Student: The target is an X8 domain-containing protein from Dendrobium, possibly a single domain of it: MLQAKRWCIAYPGANPGNLQNDINNICSSIDCSSIQPGGSCYQPNDLVSHASVVFNLYYKAHSSQPSACNFGGDAMFSLSDPCKDQFSVTL

The starting binder is a 120-residue nanobody: QVQLQESGGGLVQPGGSLRLSCAASGLTSGNYQMSWYRQAPGKERELVATTRLSGGFTQYADSVKGRFTISRDNAKNTVSLQMNSLKPEDTAVYYCNLDLFGIRKTKTYWGQGTQVTVSS

Computed backbone of the complex, before any changes:
Amino acid sequence: MLQAKRWCIAYPGANPGNLQNDINNICSSIDCSSIQPGGSCYQPNDLVSHASVVFNLYYKAHSSQPSACNFGGDAMFSLSDPCKDQFSVTL
Amino acid sequence: QVQLQESGGGLVQPGGSLRLSCAASGLTSGNYQMSWYRQAPGKERELVATTRLSGGFTQYADSVKGRFTISRDNAKNTVSLQMNSLKPEDTAVYYCNLDLFGIRKTKTYWGQGTQVTVSS
């Protein structure tokens, strides 16, 4: 079955501590320099945006399989690239 | 054993409207996201509209913004896609999709698809 074009991002309602732990865990094995100061995905500088970039890096590194988009249930799918596209999430 | 059942497809003239429905059965409570995808002959399947049941998150593809509306009937675990101002380029098989975000893994379910044809 053909894969749909979509991105894996952080659910904005997720616990901030969990999102920070997810970032730390993923970035221990994947290059996350893009969300550091000076990186191309650093802005906007907030936790949900950075978690979204990192979640999507992991997802793409795992062949965009749905099972790779989970992170303790704190993930969701989006139509927008969390790095290239500005996105707005309303709670 | 979640099952998805689409309905509402058909043949319609340009400028017309159709309403698709997708009923989910076998669903327990949880964090899930319901979506409509479409696939035209010779094209990749594309995400058209998506809504997350909790949190109220909703997105549309740019090609359908202002014309399509995804809505939920929470009492019946049903999602609908109201399609207005239909164009020939909206012709495709439309698929209902559900992603259930469990603590340890995400489970994905697909419907069988329903054909929408927009033609004079």

Where do they meet?

Tutor: Every structure and binding outcome here is computed, not measured. Numbering runs sequentially along each chain, without an antibody scheme.

The site centres on the target strand from Ala75 to Ser78. The binder's three recognition loops converge on its Met76, through Gln33 in CDR1, Arg52 and Phe57 in CDR2, and Phe101 in CDR3. Gln33 also hydrogen-bonds to the backbone of target Phe77. Binder Asp99 forms a salt bridge with target Arg6, and the CDR3 backbone hydrogen-bonds to target Asn70.

Student: What does the binder mutation p.Phe101Trp do?

Tutor: It underperforms the start in silico. Phe101 lies against target Ala75, Met76 and Phe77. Tryptophan keeps those contacts and adds Cys69 and Asn70, so touching more is not enough. The larger ring may fit less comfortably.

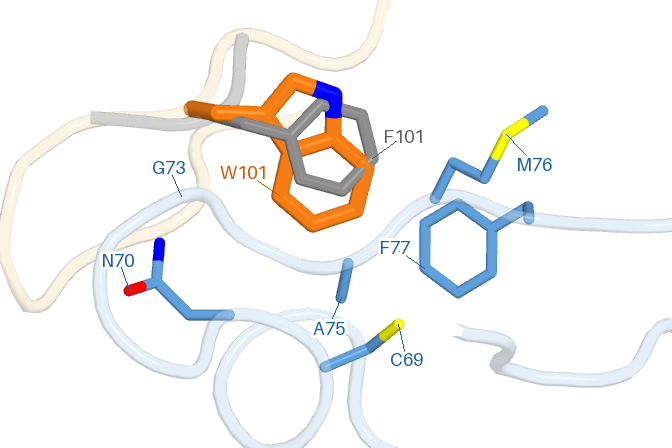
Binder mutation p.Phe101Trp, with the old side chain gray, the new one orange, and target residues including Ala75, Met76 and Phe77 blue. Each close-up shows one of several predicted models, with close polar atoms joined by dashes; some don't hold up in repeat predictions, and the text doesn't count them.

Student: And p.Arg104Ser, also in CDR3?

Tutor: It is predicted to be harmless, without a gain. Either side chain only grazes target Asn70. Binder Phe57 loses contact with target Val89, at no evident cost.

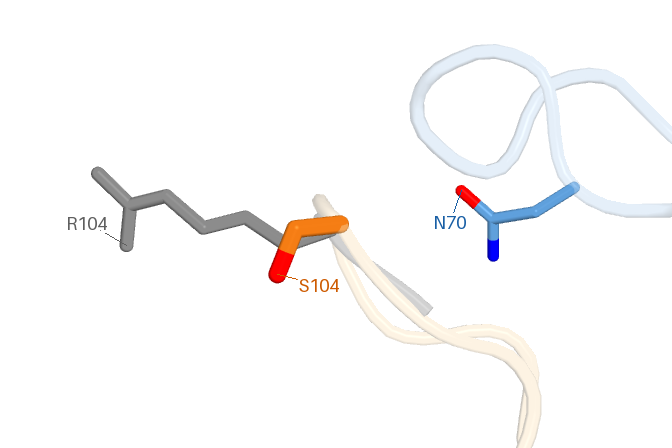
Mutation p.Arg104Ser beside target Asn70.

Student: What about p.Phe57Tyr, p.Phe101Leu and p.Gly102Tyr together?

Tutor: That mutant is far less likely to bind, by the model. It alters both rings that cover target Met76, plus a glycine whose backbone bonds to target Asn70. No reliable placement emerges, so the new contacts are unknown and no single mutation can be blamed.

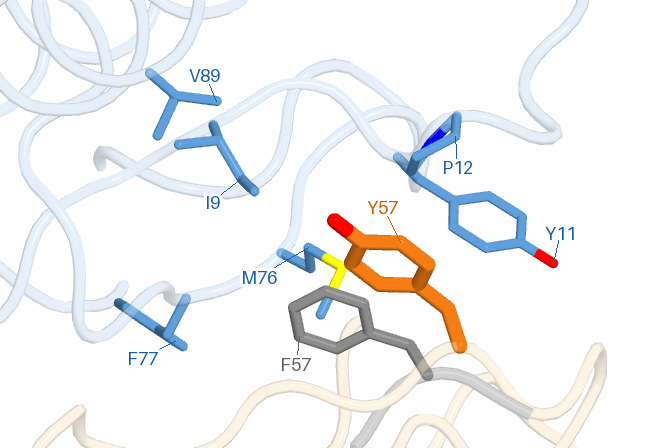
Mutation p.Phe57Tyr with target Ile9, Tyr11, Met76 and Val89.

Student: How does p.Ile103Arg fare in CDR3?

Tutor: It outperforms the start in silico and becomes the running best. Both residues merely skim target Asn70, Gly72 and Gly73, so the contacts don't explain the gain. Perhaps a charged side chain suits an exposed position better than a hydrophobic one.

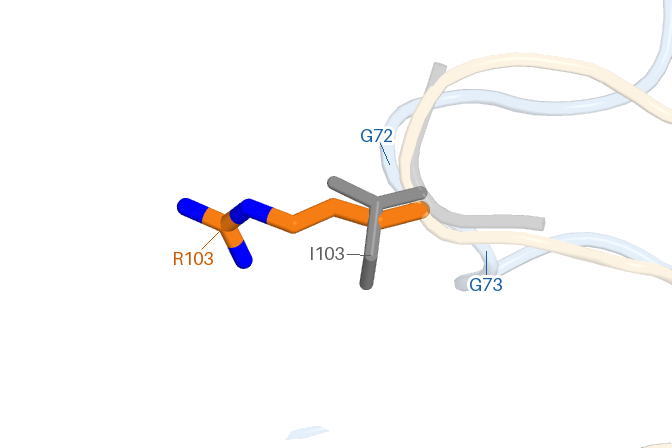
Mutation p.Ile103Arg near target Gly72 and Gly73.

Student: Keeping Arg103, what if we add p.Phe57Val, p.Phe101Leu and p.Arg104Tyr?

Tutor: The combination is predicted to be very harmful. Val57 still reaches target Met76 and adds Tyr11, while Tyr104 stays peripheral. Leu101 loses target Ala75, and binder Thr106 loses its hydrogen bond to the target's Cys69 backbone. Removing the phenylalanine rings is a plausible cause, though this mutant doesn't isolate it.

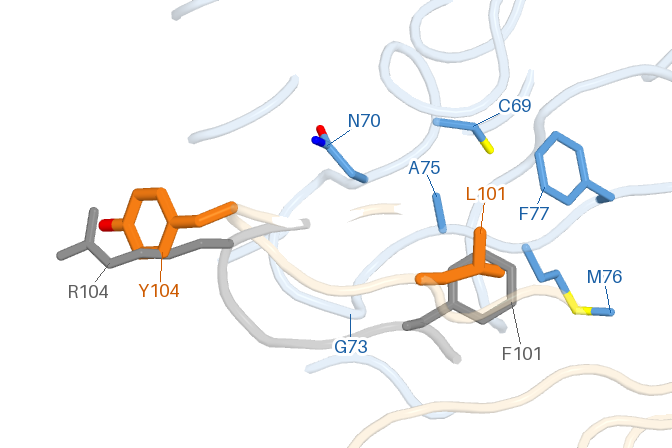
Mutations p.Phe101Leu and p.Arg104Tyr with target Asn70, Ala75, Met76 and Phe77.

Student: And p.Ser54Gly in CDR2, with p.Asp99Glu and p.Phe101Pro in CDR3?

Tutor: This underperforms the running best in silico. Position 54 still just brushes target Tyr11, and Glu99 preserves the salt bridge. Pro101, however, trades the target's central strand for Gly73, and CDR3 loses hydrogen bonds to target Cys69 and Asn70. Gains elsewhere, including a bond from binder Asn31 to target Tyr11, apparently don't compensate.

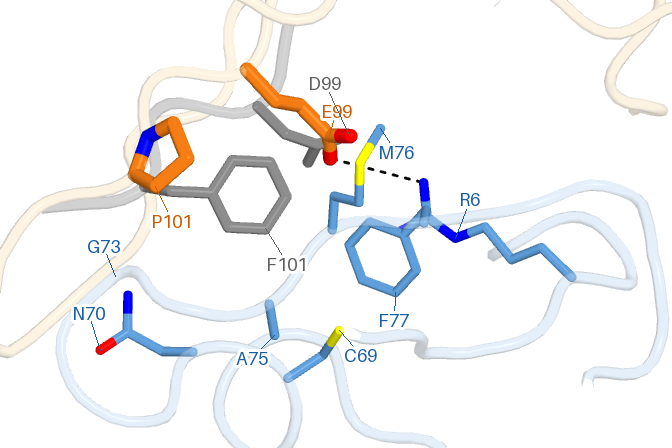
Mutations p.Phe101Pro and p.Asp99Glu with target Arg6, Gly73 and Phe77.

Student: What comes of p.Asn31Leu and p.Gln33Glu in CDR1, plus p.Arg52Thr in CDR2?

Tutor: By the model, binding becomes much less likely, and the binder finds no dependable position. Previously, Asn31 grazed target Gly73, Gln33 bonded to the target's Phe77 backbone, and Arg52 rested on target Tyr11 and Met76. Glutamate lacks glutamine's hydrogen-bond donor, which might matter, but the three effects can't be separated.

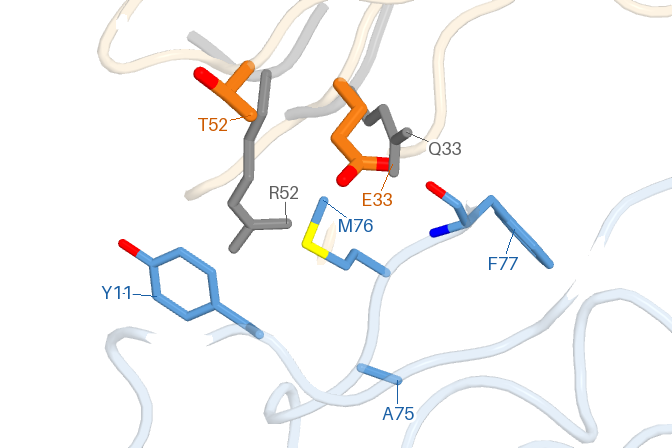
Mutations p.Arg52Thr and p.Gln33Glu, laid onto the earlier design's pose, with target Tyr11, Ala75, Met76 and Phe77.

Student: What does p.Gly55Ile do in CDR2?

Tutor: It outperforms the running best by a wide margin in silico and is carried forward. Glycine, having no side chain, hardly reaches target Tyr11. Isoleucine settles against Tyr11, Pro12 and Met76, probably burying hydrophobic target surface that had been left open.

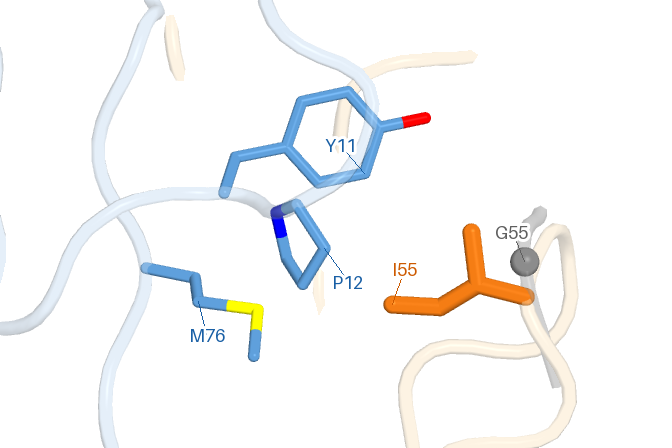
Mutation p.Gly55Ile with target Tyr11, Pro12 and Met76.

Student: With Ile55 and Arg103 in place, how about p.Leu53Val, p.Asp99Glu and p.Lys105Pro?

Tutor: They come out level in silico and aren't kept. Position 53, in CDR2, has no consistent target contact either way, and Glu99 retains the salt bridge. In CDR3, Pro105 meets target Ser67. Binder residues 105 and 106 stop bonding to target Asn70, but the Arg104 backbone starts, which may offset the loss.

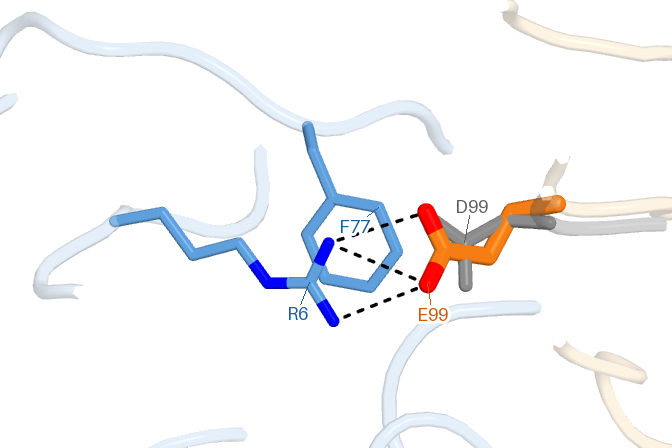
Mutation p.Asp99Glu with target Arg6 and Phe77.

Student: And p.Lys105Ala?

Tutor: It is predicted to be harmless, though no better. This position bonds to target Asn70 through its backbone, which alanine does too, so the lysine side chain seems dispensable.

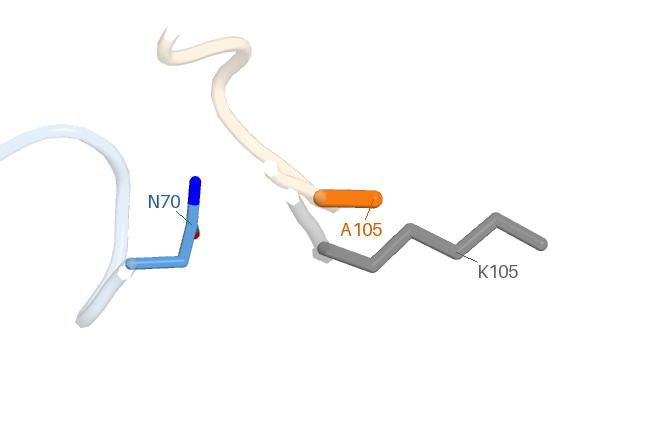
Mutation p.Lys105Ala beside target Asn70.

Student: What about p.Asp99Glu alone?

Tutor: Binding is about as likely as before, by the model. Both acids pair with target Arg6 and lean on target Phe77, suggesting that the site accommodates either length.

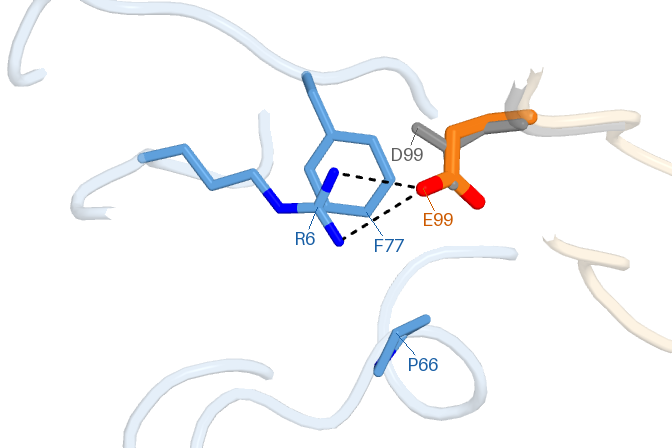
Mutation p.Asp99Glu with target Arg6, Pro66 and Phe77.

Student: And p.Lys105Pro by itself?

Tutor: It matches the running best in silico. Proline has no backbone NH, and it gives up the bond to target Asn70 while contacting target Ser67. The loop seems to adapt, as the backbones of binder Arg104 and Gly102 gain bonds to target Asn70 and Gly73, respectively.

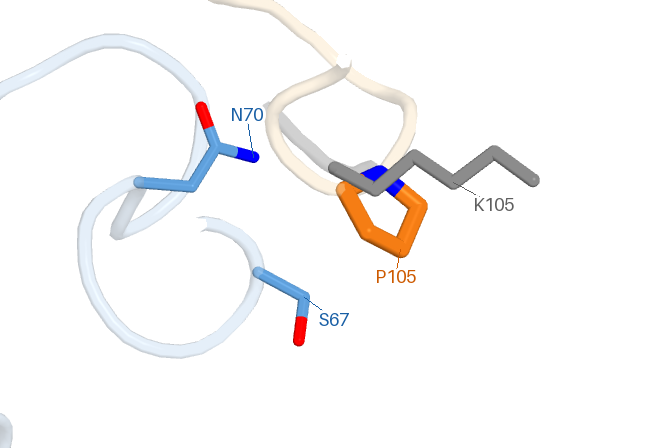
Mutation p.Lys105Pro with target Ser67 and Asn70.

Student: How does p.Arg104Lys compare?

Tutor: The prediction is essentially unchanged, so the running best stands. Lysine keeps the charge and, like arginine, scarcely meets target Asn70. Given the serine result, this side chain appears to matter little.

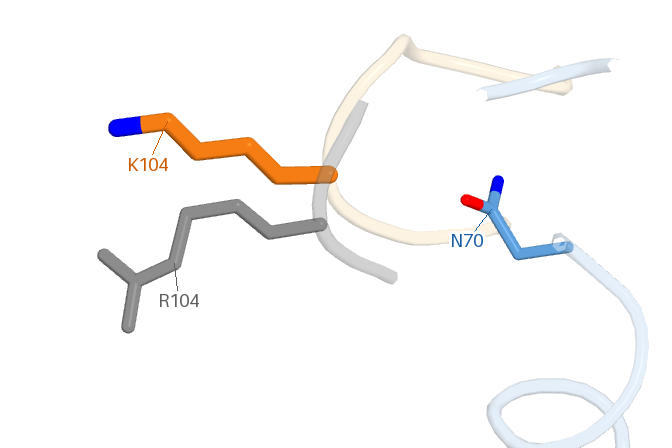
Mutation p.Arg104Lys near target Asn70.

Student: What happens with p.Phe101Tyr?

Tutor: It is predicted to be harmful. Tyrosine keeps target Met76 and Phe77 and even bonds to the Phe77 backbone, but loses Ala75. Binder Asn31 also loses its bond to the target's Gly73 backbone. Since tryptophan falls short too, this spot may prefer phenylalanine's size and wholly nonpolar ring.

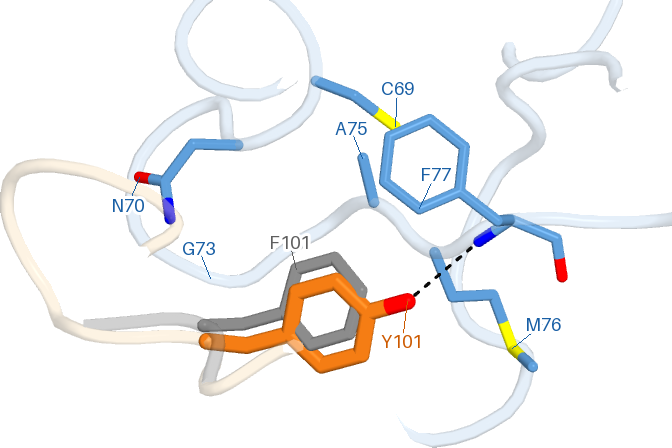
Mutation p.Phe101Tyr with target Gly73, Ala75, Met76 and Phe77.

Student: Suppose we combine p.Arg52Tyr, p.Ile55Leu and p.Gly102Lys?

Tutor: That mutant underperforms badly in silico. Tyr52 keeps target Tyr11 and adds Met76, and Lys102 preserves the backbone bond to target Asn70. Leu55 retains Tyr11 but loses target Pro12 and Met76, while binder Asn31 again lets go of target Gly73. Isoleucine's branching may matter, although either accompanying mutation could be responsible.

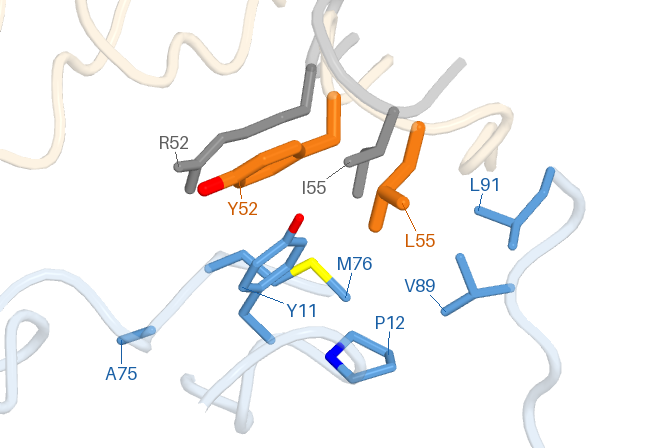
Mutations p.Ile55Leu and p.Arg52Tyr with target Tyr11, Pro12 and Met76.

Student: What does p.Phe57Val do on its own?

Tutor: It makes binding less likely, by the model. In the running best, Phe57 lies against target Met76 and Ser78, whereas valine contacts target Val89 instead. The smaller side chain probably covers the strand less fully, even where it reaches Met76, as in the earlier combination.

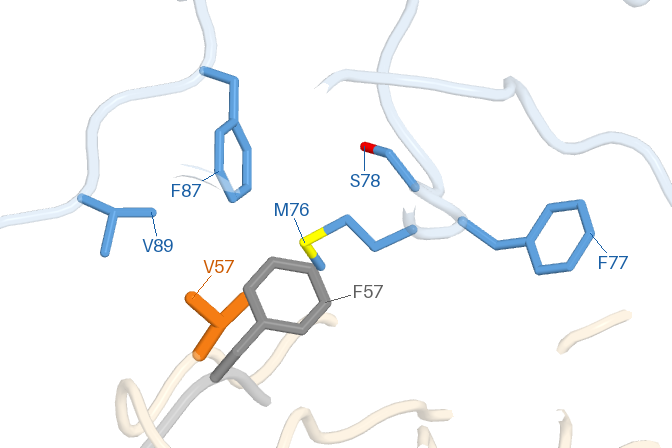
Mutation p.Phe57Val with target Met76, Ser78 and Val89.

Student: And p.Arg52Asn with p.Gly56Pro in CDR2, alongside p.Asp99Glu?

Tutor: Together they are predicted to be helpful, giving a new running best. Asn52 keeps target Tyr11 and adds Met76. Pro56 reaches target Leu91, where glycine had no lasting contact, and may stiffen the loop. Binder Asn31 gains target Tyr11 and a bond to the Ala75 backbone, although CDR3 loses bonds to target Cys69 and Asn70. Glu99 keeps the salt bridge and is neutral alone, so the CDR2 pair probably contributes, but neither can be credited individually.

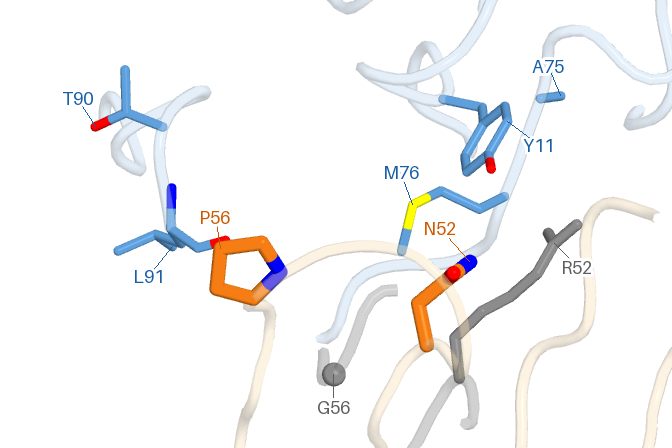
Mutations p.Arg52Asn and p.Gly56Pro with target Tyr11, Met76 and Leu91.

Student: From there, what about p.Gln33Trp, p.Phe57Arg and p.Gly102Ser?

Tutor: This mutant is far less likely to bind, by the model, and its placement is too uncertain to assign contacts. Beforehand, Gln33 bonds to the target's Phe77 backbone, Phe57 covers target Ile9, Met76 and Phe87, and Gly102 bonds to target Asn70 and Gly73. Replacing the amide with a bulky ring and putting charge on a hydrophobic patch could both hurt.

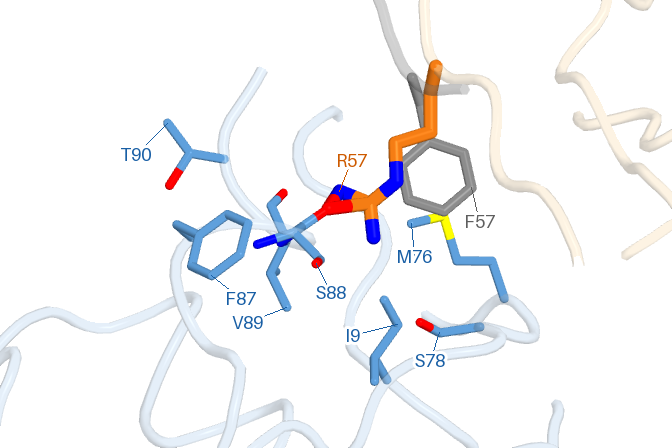
Mutation p.Phe57Arg with target Ile9, Met76 and Phe87.

Student: Which design is best overall?

Tutor: The one carrying p.Arg52Asn, p.Gly55Ile, p.Gly56Pro, p.Asp99Glu and p.Ile103Arg. It far outperforms the start in silico, with a confidently predicted interface: QVQLQESGGGLVQPGGSLRLSCAASGLTSGNYQMSWYRQAPGKERELVATTNLSIPFTQYADSVKGRFTISRDNAKNTVSLQMNSLKPEDTAVYYCNLELFGRRKTKTYWGQGTQVTVSS

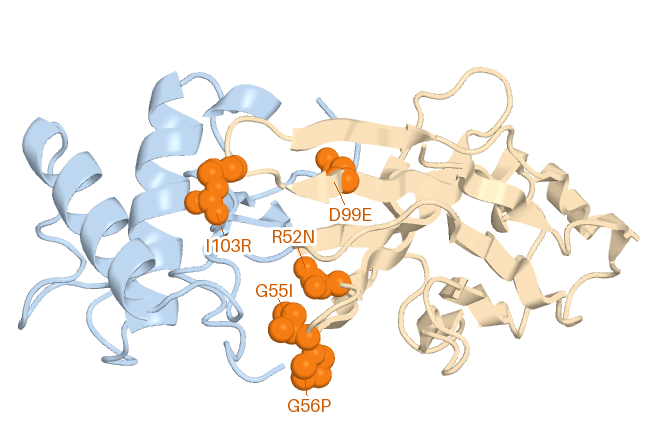
The final complex, with the target pale blue, the binder pale orange, and side chains that differ from the start as orange spheres.

Student: So what does this target want from a binder?

Tutor: The predictions favor hydrophobic cover around target Met76. That means binder Phe101 over target Ala75 to Phe77, Phe57 against target Ile9, Met76 and Phe87, and Ile55 on target Tyr11 and Pro12. Binder Asn52 and Pro56 are favored in combination, with proline reaching target Leu91.

Polar contacts surround that core. Binder Gln33 and Asn31 bond to the target backbone, Gln59 to target Ser78 and Ser80, and Gly102 and Thr106 to target Asn70. Either acid at binder position 99 pairs with target Arg6, which framework Tyr37 also engages. Arginine is favored at binder position 103 for unclear reasons, while 104 and 105 tolerate the single substitutions tried.

The predictions argue against replacing Phe101, even with another aromatic, or shrinking Phe57. They also suggest caution at binder Gln33, Ile55 and Gly102, though those are replaced only in combinations.